# Designing a minibinder against a PqqD family protein

The target is a PqqD family protein from Mycoplasmatota.

Target sequence: MRIKEGYILKDVANQYVVVPIGNEAINFNGMLRLNKTAKLLFEALLEEQEIEDLILLLKENYDISEEDALRDVKDFLTVLESKNILL

Starting binder: GKEKAERIFIIHMEPFRRGGELKLRIIVELPGGKRIEIEEVDEEEVRDALEELFDENEEFLREFYDDKDEFVRELIELREELLREIYNQ

Co-folded model of the target and the binder:
Amino acid sequence: MRIKEGYILKDVANQYVVVPIGNEAINFNGMLRLNKTAKLLFEALLEEQEIEDLILLLKENYDISEEDALRDVKDFLTVLESKNILL
Amino acid sequence: GKEKAERIFIIHMEPFRRGGELKLRIIVELPGGKRIEIEEVDEEEVRDALEELFDENEEFLREFYDDKDEFVRELIELREELLREIYNQ
């Protein structure tokens, strides 16, 4: 799975902001502010990823159990799916 | 060694028009699929709604913010930044 073309991730004043550009701005209204964990997952999904890749990414960067990492990845993907951001 | 992971926290800010004036809808995506919408009438109402949201979700939001004043300030600053970006387009 991967983020659709046309999203820019910006680091503005210690805030991580996702903005649609080009044609994708027709499909997505506004912008997202992401916390540090969400930003890490979003950035990885700019390339093709499996759920297991995202779980490993959290475990490599944070003190987190596999169970909690899976929960956080699922929460994140559910939000992105609800906003029609994933390919 | 490693720091603890924060839970997933996402805020979606959507512009919309009311009477020709550009306003914002703030959508807070909370763990477990909980979603809270605040539709702006004016800045004072947005501030009041954000204070109430913090009070109702304090245990979770304290993971990201030291107190209610910080939470409200940061979201109002983000709102102002988005509006500034739109008006400078």

Every structure and outcome here is computed by prediction, not measured in an assay.

## Step 1: E to N at position 6

Each step alters the template, the best binder so far. Its loop residue E6 hydrogen-bonds to target N35 and, through its backbone, to target T37. Is replacing it with asparagine predicted to be a gain, a loss or neutral for binding?

A loss, so the template stays. N6 keeps the backbone bond but gives up the one to N35, perhaps because its shorter side chain cannot reach.

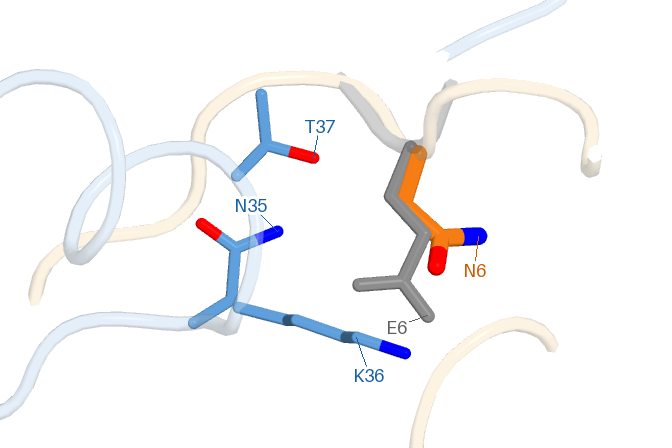
E to N at position 6 near target N35, K36 and T37, with the old side chain gray, the new one orange and target residues blue. Each close-up shows one of several predicted models, with close polar atoms joined by dashes; the text goes by what most predictions agree on, which may be fewer bonds.

## Step 2: F to L at position 64, L to R at position 82

These binder residues sit in separate helices, F64 against target N35 and L82 against target M31. Is the double replacement predicted to improve on the template?

No, it is a large step backward. L64 only grazes N35. R82 keeps M31 and reaches target V19, N29 and G30, but binder R7 loses its salt bridge to target D75. A charge may be unwelcome beside greasy M31, though the pairing leaves the blame uncertain.

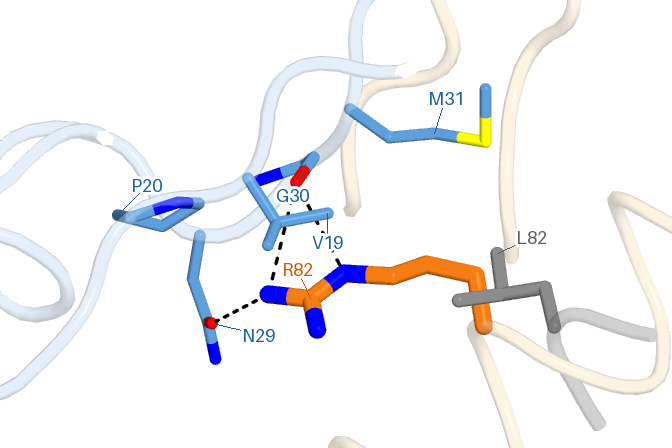
L to R at position 82, with target V19, N29, G30 and M31.

## Step 3: K to E at position 4, L to E at position 78

The binder's K4 brushes target Y62 and D63, while L78, in the second helix, rests on target M31 and R33. With glutamate at both, is binding predicted to be more or less avid?

Much less avid. E78 forms a salt bridge with R33 but gives up the leucine's packing, and E4 lies near the like charge of D63. Either change could be costly, and the new salt bridge does not rescue the pair.

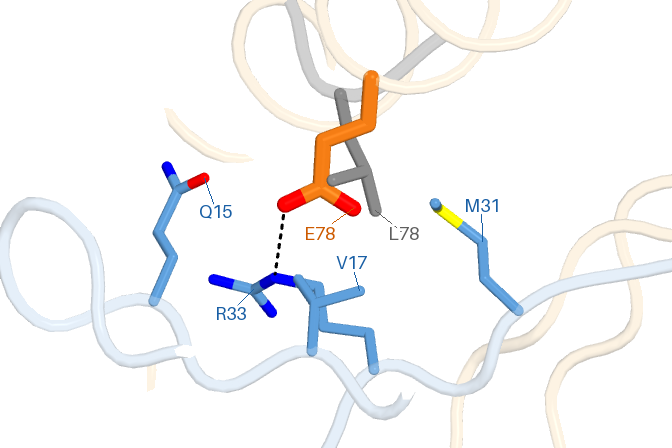
L to E at position 78, with target Q15, V17, M31 and R33.

## Step 4: H to Y at position 12

H12, on the binder's first strand, nestles against target F28, L32 and K83, hydrogen-bonding to K83 and the backbone of N29. Does tyrosine bring a predicted gain, a loss or no change?

A large loss. Y12 still touches L32 and K83, but F28 and the hydrogen bonds are gone. Histidine's compact ring can both donate and accept hydrogen bonds, which probably suits this spot in a way the longer tyrosine cannot copy.

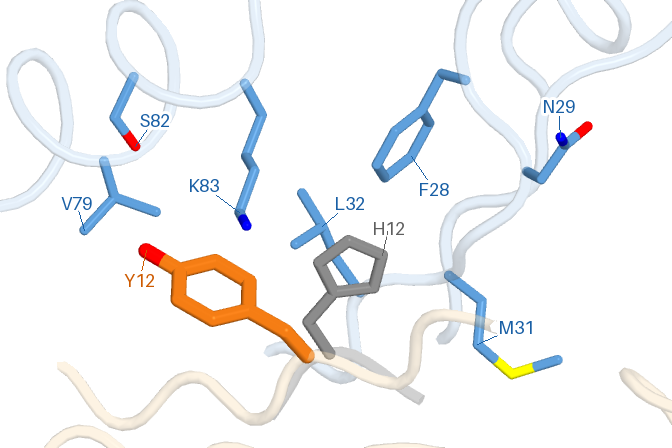
H to Y at position 12, with target F28, N29, L32 and K83.

## Step 5: F to V at position 64

The ring of binder F64, in the first helix, leans on target N35. Should we expect valine to be an improvement?

No, the two are roughly equal, and the template stands. V64 hardly reaches target R33 and N35, so the ring's contact seems dispensable. That casts suspicion on R82 in step 2, without proving it, since leucine at 64 is never tested alone.

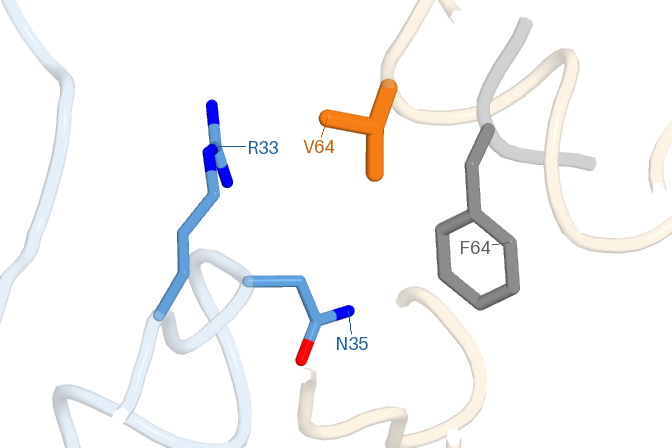
F to V at position 64, with target R33 and N35.

## Step 6: E to S at position 14

Binder E14 lies late in the first strand, against target N29. With serine here, does the modelled binder hold the target more or less avidly?

More avidly, and this variant becomes the template. S14 still touches N29. Elsewhere, binder E81 picks up a salt bridge to target K10 and packing on M31, and binder L82 meets target G30, while F64 leaves N35. A small, uncharged residue may let the second helix settle closer, although the local contact does not explain the gain.

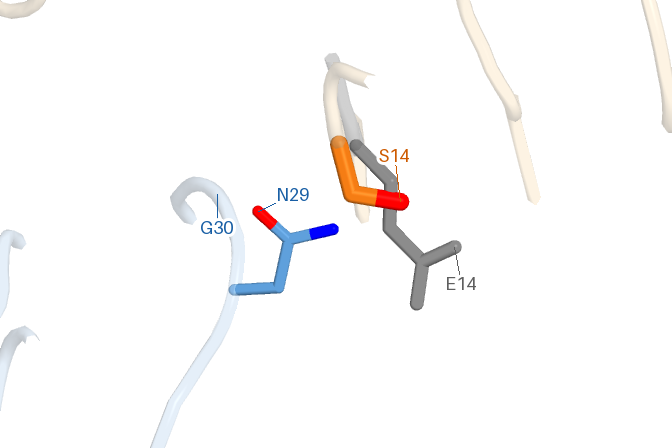
E to S at position 14, with target N29 and G30.

## Step 7: H to F at position 12, L to K at position 78

Binder H12 hydrogen-bonds to target N29 and K83, and binder L78 covers target M31 and R33. Are phenylalanine and lysine predicted to be a gain, a loss or neutral?

A large loss, with no reliable placement of the binder and so no new contacts to read. Phenylalanine lacks histidine's hydrogen-bonding atoms, and lysine would bring a positive charge toward R33. Either could be responsible.

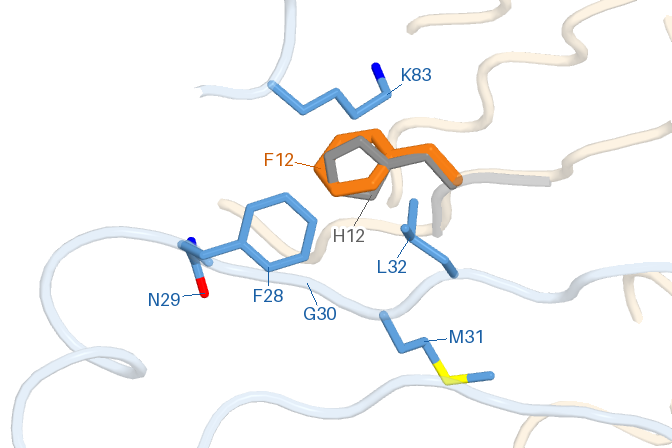
H to F at position 12, with target F28, N29, L32 and K83.

## Step 8: G to A at position 32, E to I at position 77

The binder's loop residue G32 bonds through its backbone to target D75, and E77, in the second helix, skims target Q15. Do these replacements improve the prediction?

No, it is about level, and neither is kept. A32 preserves the bond, which needs no particular side chain, and I77 only brushes target A13 and Q15. Neither side chain appears to matter much to the interface.

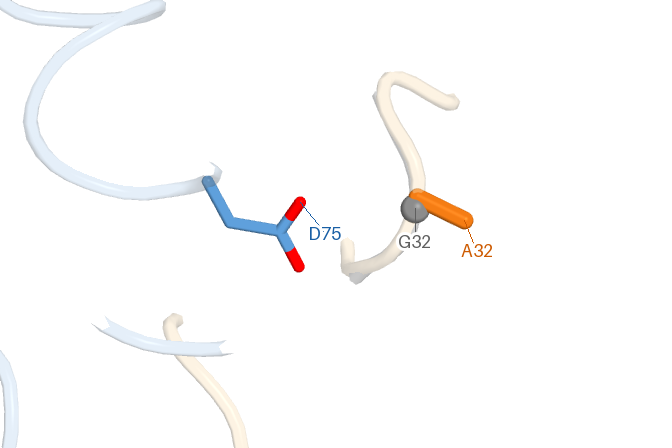
G to A at position 32, with target D75.

## Step 9: K to R at position 4, H to R at position 12

Binder K4 lightly touches target Y62 and D63, while H12 sits among target F28, L32 and K83. With arginine at both, should we expect more or less avid binding?

Far less avid, and the binder finds no dependable position. The replacement at 4 keeps its charge, whereas R12 would put a long, positive side chain beside K83. Position 12 is the likelier cause, consistent with the tyrosine result, but this step does not isolate it.

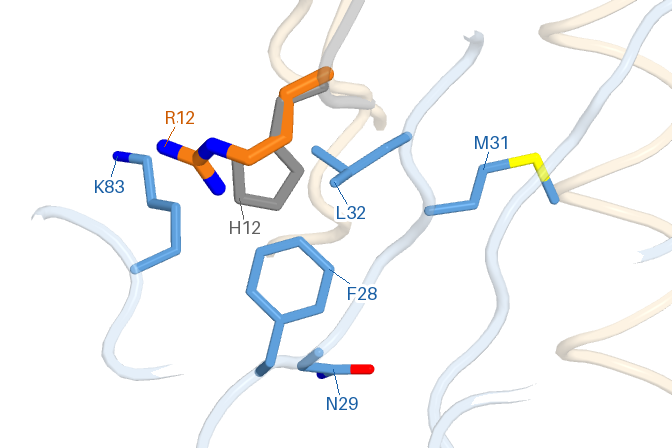
H to R at position 12, with target F28, N29, L32 and K83.

## Step 10: A to W at position 5

A5, in the binder's opening loop, rests on target Y62. Is the much larger tryptophan a predicted gain, a loss or neutral?

Neutral, so alanine remains. W5 spreads over target Y62, I64, D68 and D72 and hydrogen-bonds to D72. Meanwhile binder E3 trades its backbone bond with target D63 for one with N61. The loop seems to rearrange around the ring, with no net benefit from the added contact.

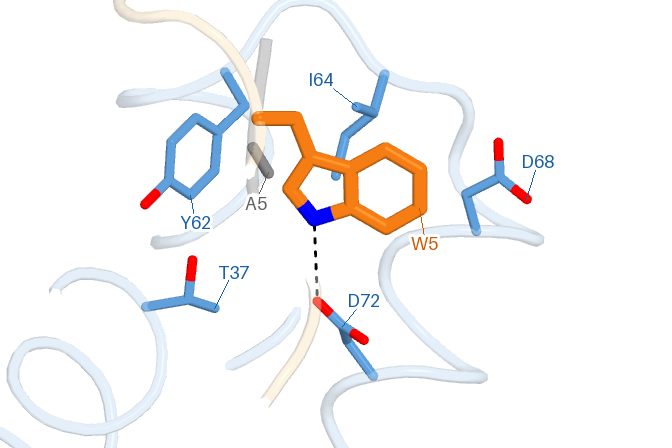
A to W at position 5, with target Y62, I64, D68 and D72.

## Step 11: E to L at position 6

Binder E6 makes its hydrogen bonds to target N35 and T37. Would leucine be a predicted improvement on the template?

No, it falls far behind. L6 packs against target T37 and D72 without those bonds, and binder K2 loses its hold on target K59, Y62 and D63. A greasy side chain may pull the loop out of place. Since polar asparagine also falls short, glutamate's length or charge probably matters.

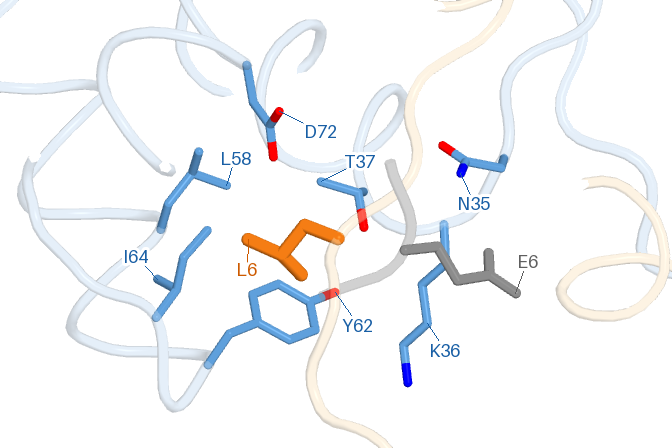
E to L at position 6, with target N35, T37 and D72.

## Step 12: R to D at position 7

The binder's loop residue R7 forms salt bridges with target D72 and D75, lies against target R71 despite their like charge, and bonds to target N35 through its backbone. Is the aspartate variant predicted to bind more or less avidly?

Much less avidly. D7 retains only the backbone bond, and the binder shifts, remaking the contacts of its opening loop. The likely reason is that an acid cannot pair with the target's aspartates and may repel them.

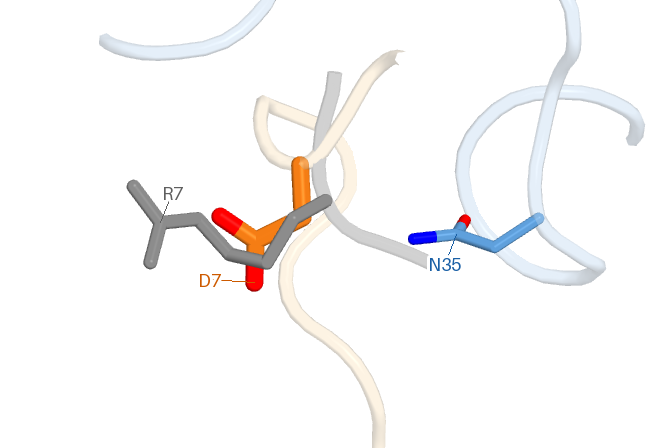
R to D at position 7, with target N35 and the old binder superimposed on the variant.

## Step 13: R to E at position 7, E to I at position 74

Binder R7 pairs with target D72 and D75, and binder E74, in the second helix, pairs with target R33. Do we expect a gain, a loss or no change from glutamate at 7 and isoleucine at 74?

A large loss, without a trustworthy model of the complex. The charge reversal echoes step 12 and could be enough by itself, though isoleucine's share is unknown.

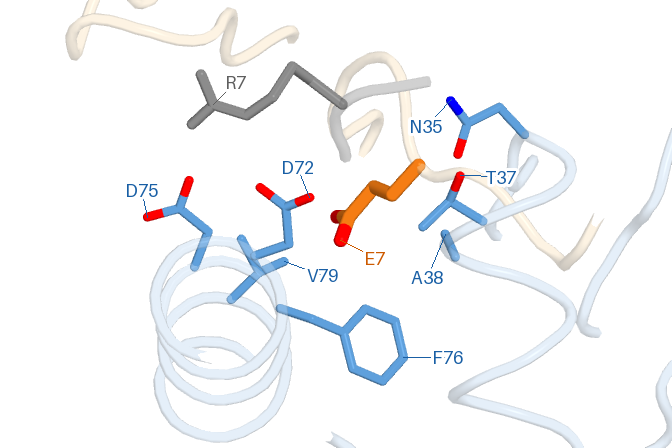
R to E at position 7, overlaid on the template complex, with target N35, D72 and D75.

## Step 14: F to Q at position 9, E to H at position 85

F9, on the binder's first strand, lies against target N35 and bonds to it through the backbone. Binder E85, in the second helix, forms a salt bridge with target K10 and touches V19 and M31. Is this pair a predicted improvement?

Yes, and both replacements enter the template. Q9 keeps the same contacts with N35. H85 retains only M31, while binder E81 adds packing on target V12. Glutamine may suit the polar N35 better than a phenyl ring does, but the contacts offer no clear explanation, and neither replacement can claim the credit alone.

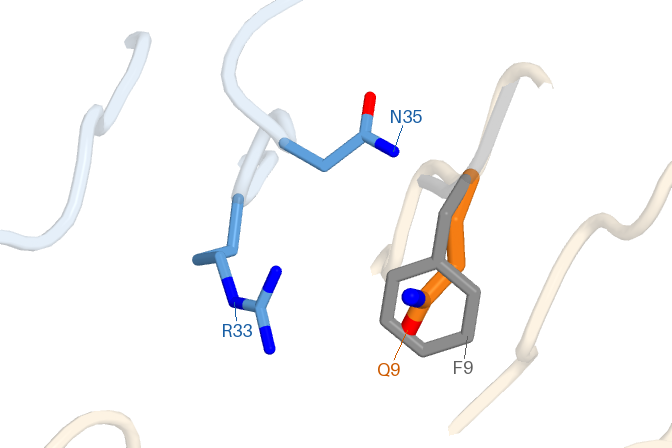
F to Q at position 9, with target R33 and N35.

## Step 15: P to A at position 15, E to A at position 81

The backbone of binder P15 bonds to target N29. Binder E81 has its salt bridge to target K10 and packs on V12 and M31. With alanine at both, is the computed binding more or less avid?

About equally avid, so the template is unchanged. A15 makes no lasting contact, and A81 keeps only M31. The bridge to K10 appears dispensable, which cautions against crediting it for the gain in step 6.

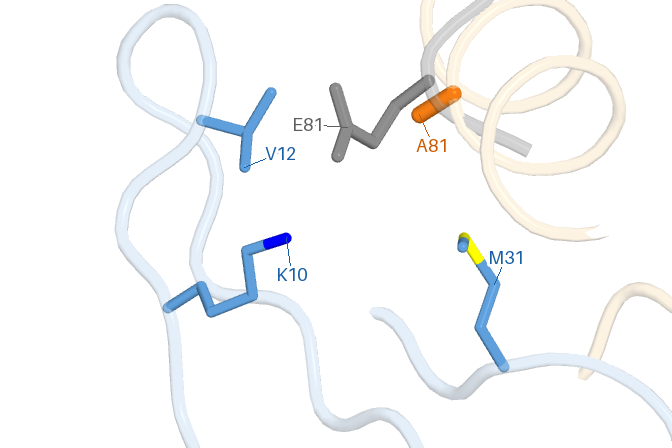
E to A at position 81, with target K10, V12 and M31.

## Step 16: E to N at position 74

Binder E74 forms a salt bridge with target R33 and a backbone bond to target Q15. Is asparagine predicted to be a gain, a loss or neutral?

Neutral, and glutamate stays. N74 makes only glancing contact with either residue. This salt bridge also seems to add little, which points further toward position 7 as the cause in step 13.

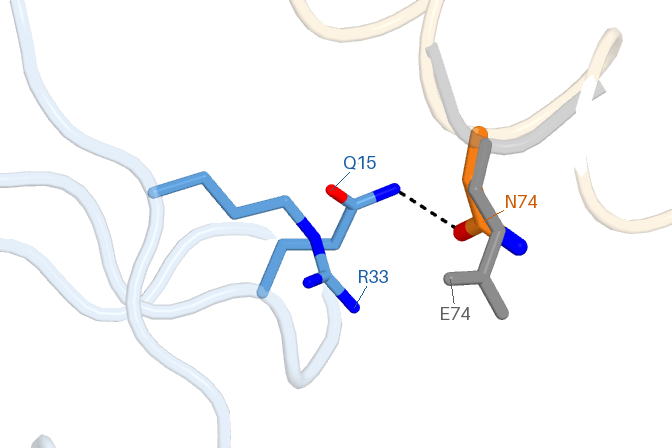
E to N at position 74, with target Q15 and R33.

## The resulting design

The best design carries E to S at position 14, F to Q at position 9 and E to H at position 85. It is predicted to bind far better than the starting binder, with a confidently modelled interface.

Final binder: GKEKAERIQIIHMSPFRRGGELKLRIIVELPGGKRIEIEEVDEEEVRDALEELFDENEEFLREFYDDKDEFVRELIELREELLRHIYNQ

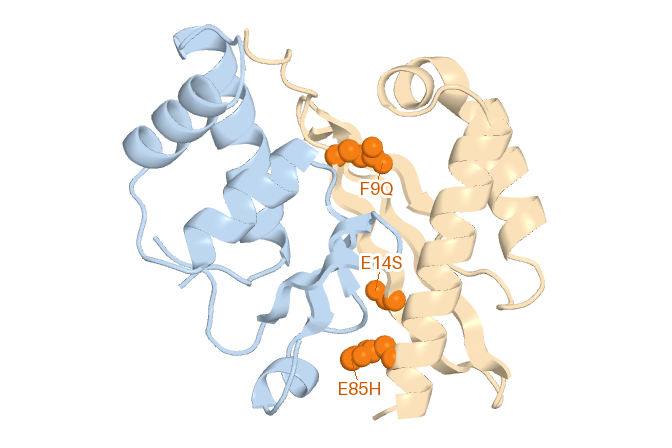
The whole final complex, with the target pale blue, the binder pale orange and the side chains that differ from the start as orange spheres.

## What this target wants from a binder

The predictions favor a binder whose residues 9 to 13 pair, backbone to backbone, with target M31, R33 and N35. Binder I8 and I10 supply hydrophobic packing around target L32, L34, A38, F76 and V79, though neither is varied here.

The clearest predicted preferences are for arginine at binder position 7, facing target D72 and D75, and histidine at 12, bonding to target N29 and K83. Glutamate is favored at 6, although its bond to N35 is absent from the final model. Small, uncharged serine is favored at 14, and Q9 and H85 are favored as a pair. Leucines at 78 and 82, over target M31, look worth keeping, with the caveat that each is replaced only alongside another residue.

The predictions argue against acids at 7, larger side chains at 12, asparagine or leucine at 6 and, more tentatively, charges at 78 or 82. Binder positions 5, 15, 32, 64, 74, 77 and 81 appear more forgiving: extra bulk at 5 brings no predicted gain, and the salt bridges from 74 and 81 can go at little predicted cost.